# Tuning a minibinder against a Sphingomonas Rhs protein

The target is the type IV secretion protein Rhs from Sphingomonas, or possibly one domain of it.

Target sequence: MVSKSISRALTPGELRYAMQVFGTALDYKRVKVHNERAYFFQPSDTAITPDGEVYFPPASYKPDFSGSITSAAWLIHELTHCWQYQQGMWVRVRAMLNRSYEYGDLSKSQKSFLSYGIEAQASIVEDYFLVAHGKTPQQGRGAYQDYVNLIPFAVGKNR

Starting minibinder, 83 residues: MRLTVEQVKQVLRFFIPEDDPDAEIYIDGDSAVLEIRRASPENMRDAVALYKMLALRLRPRGFAGSLRVEGTYLQMRFRALEQ

Backbone model:
């Protein structure tokens, strides 16, 4: 069990952004953000999300990731791992076995969301958030509606 | 650099959710052990793949792996090697 002395809930700003993406699909009360490594082997520039809680090494940690779209997008990526965990997935095993973040061009794909690898799923959700805020997707391609159609919990399905 | 048995246990803990009702991780003498009492077909595949990777990567760190599979039961064990 990792230390809980420097953990926190999502800030109001972080929660507002997360709700734009996950709606009611994520149990936000079960999510904590930690200012510490989860494991001795965690690189200083890498977030890890064990057991549905997010661990940012001190060099990467922010008291509030909602201060920019870019930092919020990183948190959204990790919150997707929280969602995957809450679905019962062995996230870290699957991430180690398939490290691909790229998902290709969604306009040319017929794959279902869950058929993508675990990190690709998180990239898709992160890029959905970026596109929804007028930014360019980082790990593949898609128009806003492509993400909405693909992501099972996308809040923007009724826009 | 060689790892301790406690560090290998933490490696196993990293991969398997702490609240998984069918999984247990413990130290048995000079070994770190992961037992899965009732693995789904998906979890069995994932566990076997994890074992193969860990056995390879932990060998130069001073540990020998063994795997036992019986039906839906799986045990992987990583025993500290004598110097």
């Amino acid at each position: 069990m990792v230390s809980k002395s420097i953990s926190r809930a999502l800030t109001p700003g972080e929660l507002r952004y997360a709700m734009q993406v996950f709606g009611t699909a994520l149990d936000y009360k079960r999510v904590k953000v930690h200012n510490e490594r989860a494991y001795f082997f965690q690189p200083s520039d890498t977030a890890i999300t064990p057991d549905g809680e997010v661990y940012f090494p001190p060099a990467s940690y922010k008291p509030d990731f909602s201060g920019s779209i870019t930092s919020a997008a990183w948190l959204i990526h990790e919150l997707t791992h929280c969602w995957q965990y809450q679905q019962g997935m062995w996230v870290r095993v699957r991430a180690m076995l398939n490290r691909s973040y790229e998902y290709g061009d969604l306009s040319k794909s017929q794959k279902s969301f869950l058929s993508y690898g675990i990190e690709a799923q998180a990239s898709i959700v992160e890029d959905y958030f970026l596109v929804a805020h007028g930014k360019t997707p980082q790990q593949g391609r898609g128009a806003y509606q492509d993400y909405v159609n693909l992501i099972p919990f996308a809040v923007g399905k009724n826009r | 650099m060689r790892l301790t048995v406690e560090q290998v246990k933490q490696v196993l803990r990293f991969f398997i959710p702490e609240d998984d009702p069918d999984a247990e991780i413990y130290i048995d003498g000079d070994s770190a052990v992961l037992e899965i009492r009732r693995a789904s077909p998906e979890n069995m595949r994932d566990a076997v793949a994890l074992y193969k990777m860990l056995a390879l990567r932990l060998r130069p760190r001073g540990f020998a792996g063994s795997l036992r599979v019986e039906g839906t039961y799986l045990q992987m064990r990583f025993r500290a090697l004598e110097q």

The site on the target combines loops and helices. The loops supply the aromatic residues Y39, F40, F41 and W90, along with I48 and the acidic D51. The helices add Y85, the basic R92 and R94, and the nonpolar V93, M96 and L97.

Each variant is built on the running best and compared with it. All structures and binding outcomes here are computer predictions, not measurements.

## 1. E18S

Problem: What happens when a glutamate in a binder loop shrinks to serine?

Solution: E18S outperforms the starting design in silico and becomes the running best. The glutamate makes a backbone hydrogen bond to target D51, but also brings two negative charges together. Serine keeps that bond and adds another to D51 through its hydroxyl. Trading repulsion for a hydrogen bond probably explains the gain.

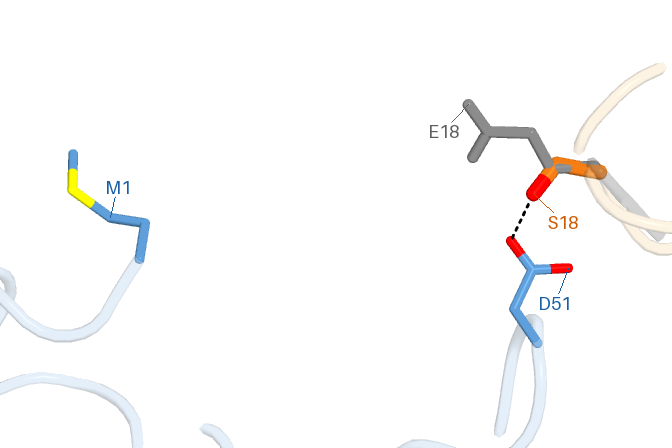
E18S beside target M1 and D51, with the old side chain in gray, the new one in orange and target residues in blue. Each close-up shows one of several predicted models, with close polar atoms joined by dashes; the description keeps to bonds found in a majority of the models.

## 2. M53K

Problem: Can lysine stand in for methionine on the binder's second helix?

Solution: With M53K the modelled interaction gets stronger, so it is carried forward. Methionine rests against target M96, whereas lysine reaches both M96 and L97, plausibly using the hydrocarbon stretch below its charged tip. Binder D46 also shifts its contact from target W90 and V93 to L97.

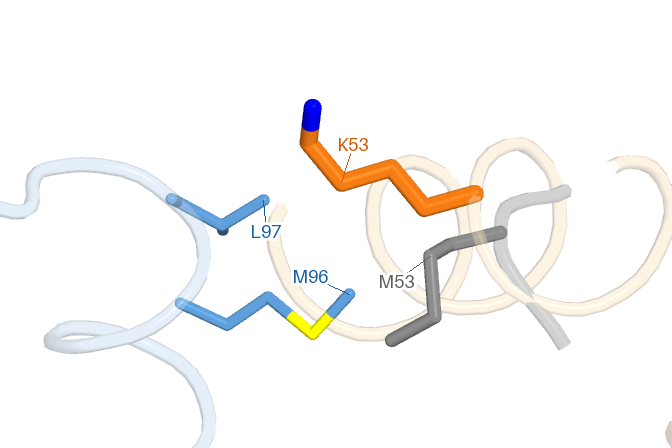
M53K with target M96 and L97.

## 3. E42Y

Problem: How does tyrosine compare with glutamate earlier in that helix?

Solution: E42Y is expected to hurt and is set aside. The glutamate forms a salt bridge with target R94, which tyrosine only grazes. The binder appears to give up a charge pair for very little packing.

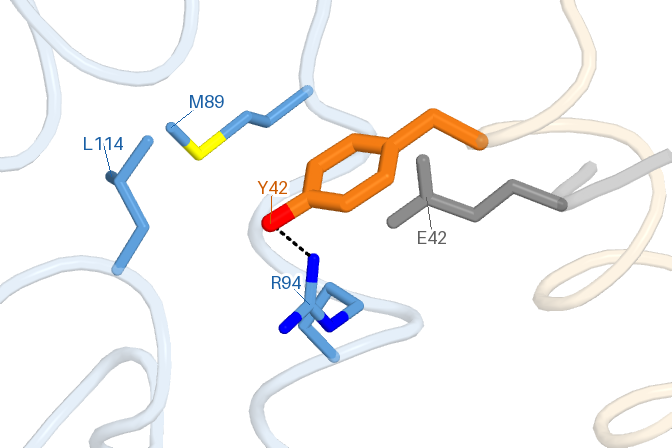
E42Y with target M89, R94 and L114.

## 4. N43L

Problem: Does a nonpolar leucine suit the next position along the binder's helix?

Solution: N43L underperforms in silico by a wide margin, and asparagine stays. Both side chains lie against target W90, but with leucine, binder P17 loses contact with target Y85 and binder A47 with W90. A polar group here may help seat the surrounding interface.

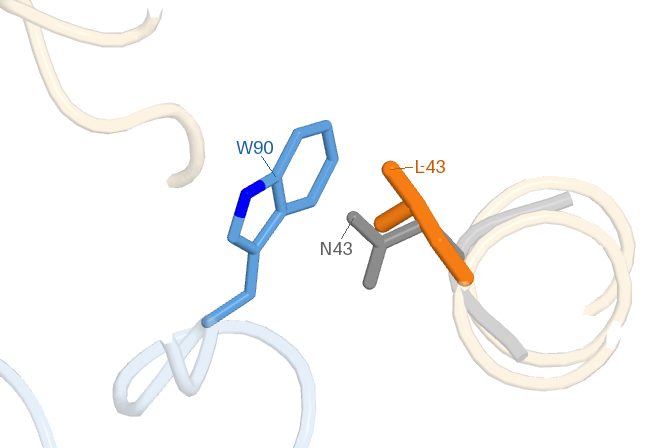
N43L beside target W90.

## 5. I16L

Problem: Does it matter if an isoleucine in the binder's loop becomes its isomer, leucine?

Solution: The modelled interaction gets much weaker with I16L, which is dropped. Leucine still meets target W90 and even adds a backbone hydrogen bond to target R92, but binder D20 loses its hydrogen bond to W90. Moving the side chain's branch point may reshape the loop, though the contacts alone hardly explain so large a setback.

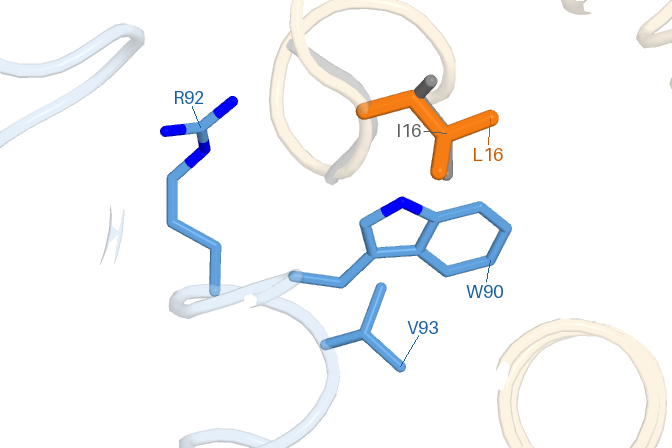
I16L with target W90, R92 and V93.

## 6. L56K

Problem: What does replacing leucine with lysine do farther along the binder's second helix?

Solution: L56K underperforms in silico, leaving the running best unchanged. Neither residue makes lasting contact with the target, yet binder A47 parts from target W90, and binder L50 from target V93. The effect is presumably indirect, perhaps a shift in how the helix sits.

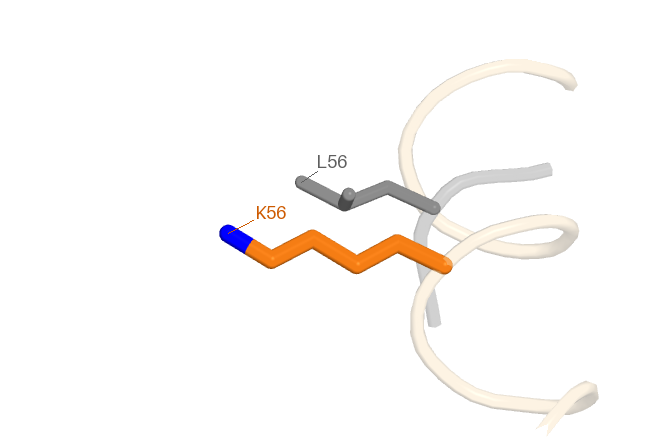
L56K, with no target residue near enough to draw.

## 7. P17N

Problem: How does the binder's loop respond when proline gives way to asparagine?

Solution: P17N is expected to hurt, so proline remains. Its ring nestles against target Y85 and W90. Asparagine keeps Y85 and hydrogen bonds to the backbone of target M89, but lets go of W90. The new bond seems not to repay the loss of packing and of proline's rigidity.

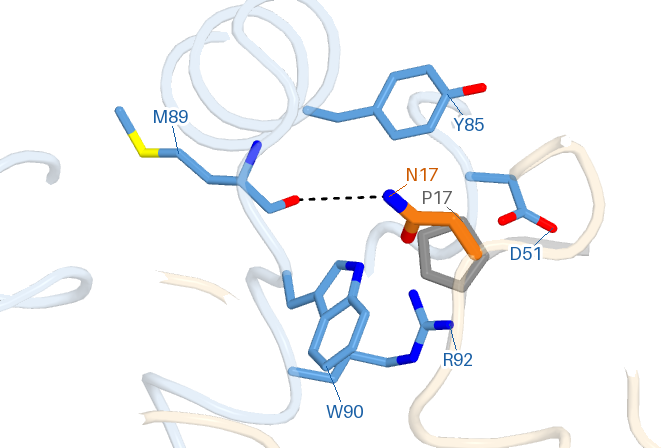
P17N with target D51, Y85, M89, W90 and R92.

## 8. I16Y/R57L

Problem: What comes of pairing a tyrosine in the binder's loop with a leucine on its second helix?

Solution: The modelled interaction gets weaker with I16Y/R57L, and neither substitution is kept. Tyrosine contacts target V93 as well as W90, while leucine gives up the arginine's faint contact with target M96. Binder Q10 picks up target F40, but binder P17 loses W90, and binder E42 and D46 lose their salt bridges to target R94. These losses may outweigh the gains, although the cost cannot be assigned to either substitution alone.

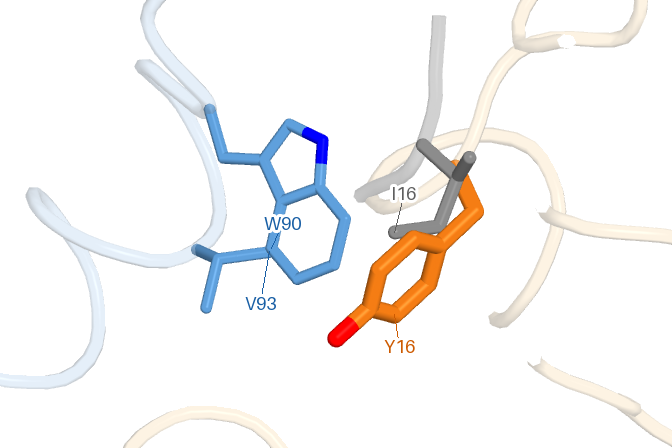
I16Y with target W90 and V93.

## 9. A47L

Problem: What if an alanine on the binder's second helix grows into leucine?

Solution: A47L is expected to help and joins the running best. Alanine already touches target W90, and leucine probably covers that broad ring more fully. Binder V11 also gains contact with target F40. The variant comes out ahead despite losing the salt bridge between binder D46 and target R94.

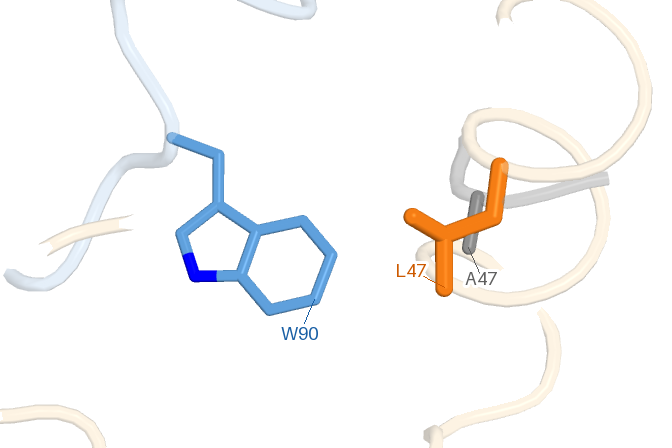
A47L beside target W90.

## 10. Q7W

Problem: How does tryptophan fare in place of glutamine on the binder's first helix?

Solution: Q7W underperforms badly in silico and is discarded. Glutamine leans on target F40, whereas tryptophan finds no stable partner. Binder L3 also loses F40, and binder V11 loses both target F40 and F41. The bulky ring seems to unsettle this end of the interface, and the return of binder D46's salt bridge to target R94 does not compensate.

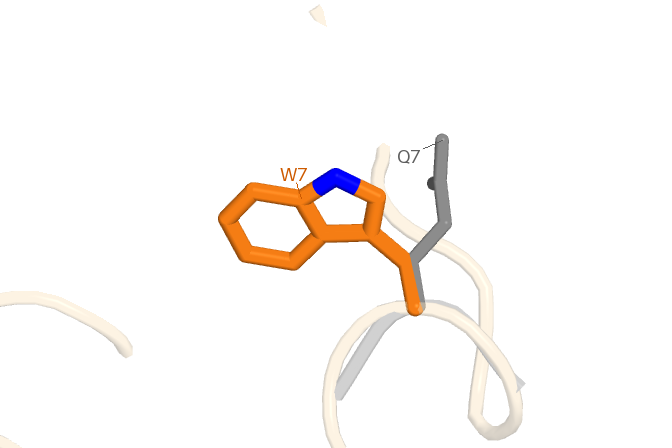
Q7W, with the old binder overlaid on the new pose and no target residue near enough to draw.

## 11. F15H/D20N

Problem: What follows from histidine on the binder's first helix together with asparagine in the loop after it?

Solution: F15H/D20N is expected to hurt greatly, so the running best stands. Histidine meets the same target residues as phenylalanine, R92, V93 and M96, but its smaller, more polar ring may suit them less well. Asparagine merely brushes target W90, where aspartate makes a hydrogen bond. Either substitution, or both, could be responsible.

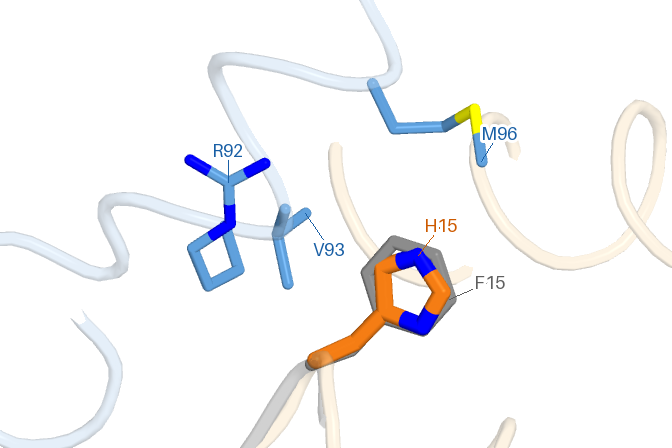
F15H with target R92, V93 and M96.

## 12. N43H

Problem: How does histidine compare with asparagine at position 43 of the binder's second helix?

Solution: N43H leaves the modelled interaction essentially unchanged and is not adopted. Histidine sits against target W90, as asparagine does. Set beside the leucine result, this suggests that the position tolerates a larger side chain if it remains polar.

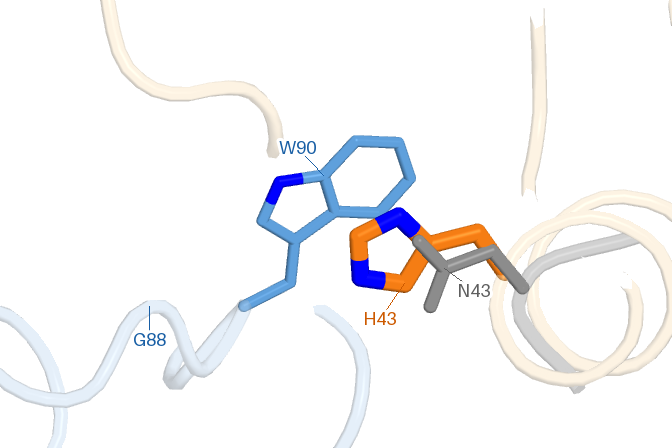
N43H with target G88 and W90.

## 13. S18N

Problem: Can asparagine take over from the serine in the binder's loop?

Solution: With S18N the modelled interaction gets far weaker, and serine is retained. Asparagine preserves the hydrogen bonding to target D51 and also presses against it, while binder D20 loses its bond to target W90. Since serine beats both glutamate and asparagine, a tight space is a plausible explanation, though the contacts do not establish it.

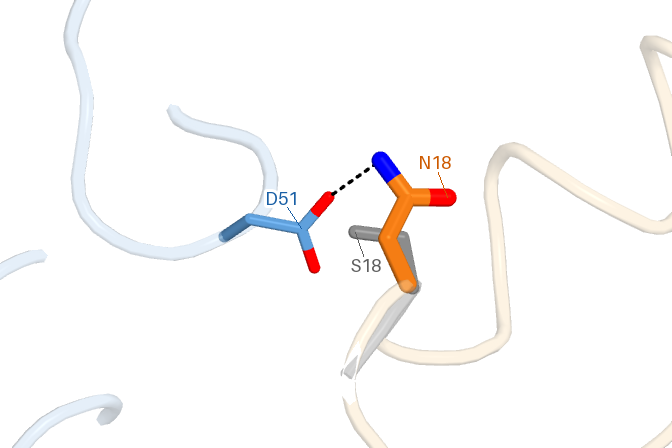
S18N beside target D51.

## 14. A39L/N43R

Problem: What happens when leucine enters the binder loop before the second helix, and arginine enters the helix itself?

Solution: A39L/N43R outperforms the running best in silico, and both substitutions are kept. Leucine reaches target W90, where alanine has no consistent contact. Arginine maintains the asparagine's contact with W90 and adds a hydrogen bond to the backbone of target G88, in keeping with a preference for polarity here. Both look useful, but neither is tested alone. Binder D20 loses its hydrogen bond to W90, so that bond appears dispensable in this setting.

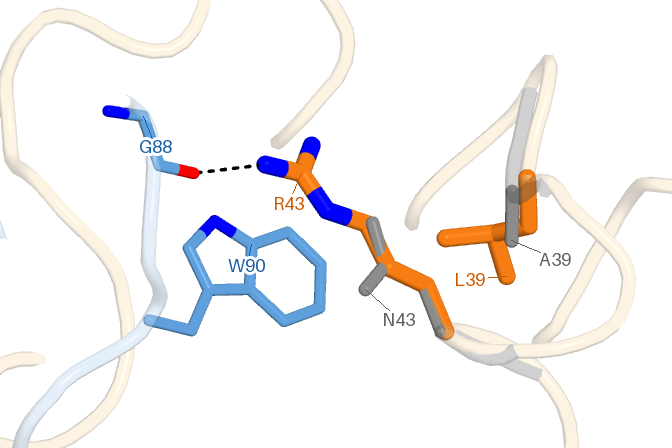
A39L/N43R with target G88 and W90.

## 15. P17Y

Problem: How does an aromatic tyrosine compare with the proline in the binder's loop?

Solution: P17Y underperforms in silico and is left out. Proline contacts target Y85 and W90. Tyrosine adds target D51, M89 and R92, plus hydrogen bonds to the backbone of target M89 and V91, but binder I16 loses its hold on W90. As with P17N, the loop shape that proline supports may matter more than the added contacts.

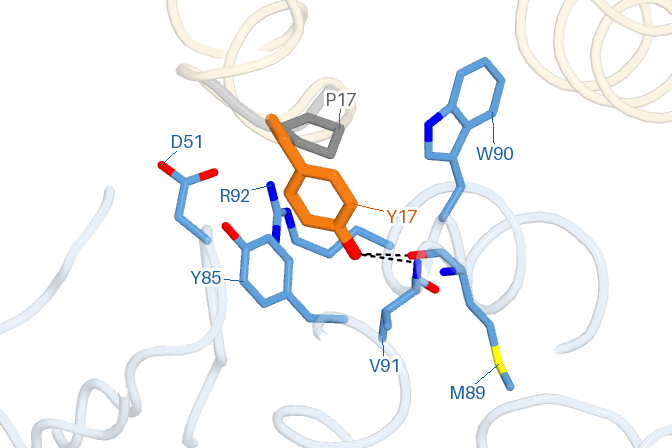
P17Y with target D51, Y85, M89, W90, V91 and R92.

## What this target wants

The overall best is variant 14, which carries E18S/A39L/N43R/A47L/M53K. It far outperforms the starting design in silico, and its interface is predicted with confidence.

Final sequence: MRLTVEQVKQVLRFFIPSDDPDAEIYIDGDSAVLEIRRLSPERMRDLVALYKKLALRLRPRGFAGSLRVEGTYLQMRFRALEQ

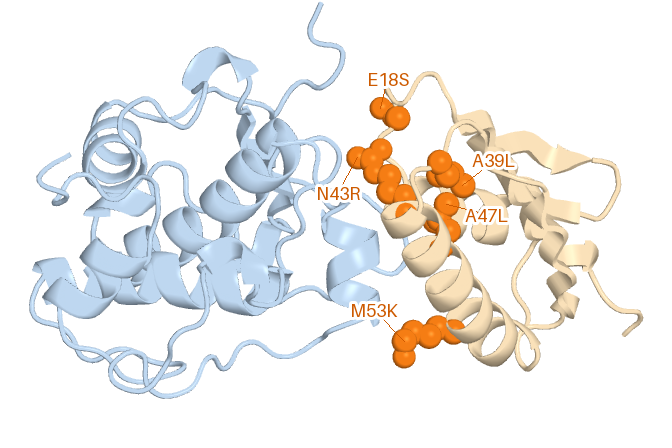
The final complex, with the target in pale blue, the binder in pale orange and side chains that differ from the start as orange spheres.

The predictions favor surrounding target W90 with binder I16, P17, L39, R43 and L47. Leucine suits position 47, while position 43 appears to need a polar side chain, with arginine doing best in the company of L39. In the binder's loop, the preference is for isoleucine at 16, proline at 17 and a small, neutral hydrogen bond donor at 18, facing target D51.

On the binder's first helix, the favored design keeps Q7, Q10 and V11 against target F40, with the aromatic F14 and F15 spanning the surface from target Y39 to M96. On the second helix, nonpolar L50 and the long side chain of K53 cover target V93, M96 and L97.

The predictions argue against glutamate or asparagine at binder position 18, tryptophan at 7, leucine at 16 or 43, tyrosine at 42, lysine at 56, and the pairs F15H/D20N and I16Y/R57L. They also favor judging a substitution by its effect on the whole interface, since a side chain can gain contacts while costing its neighbors theirs.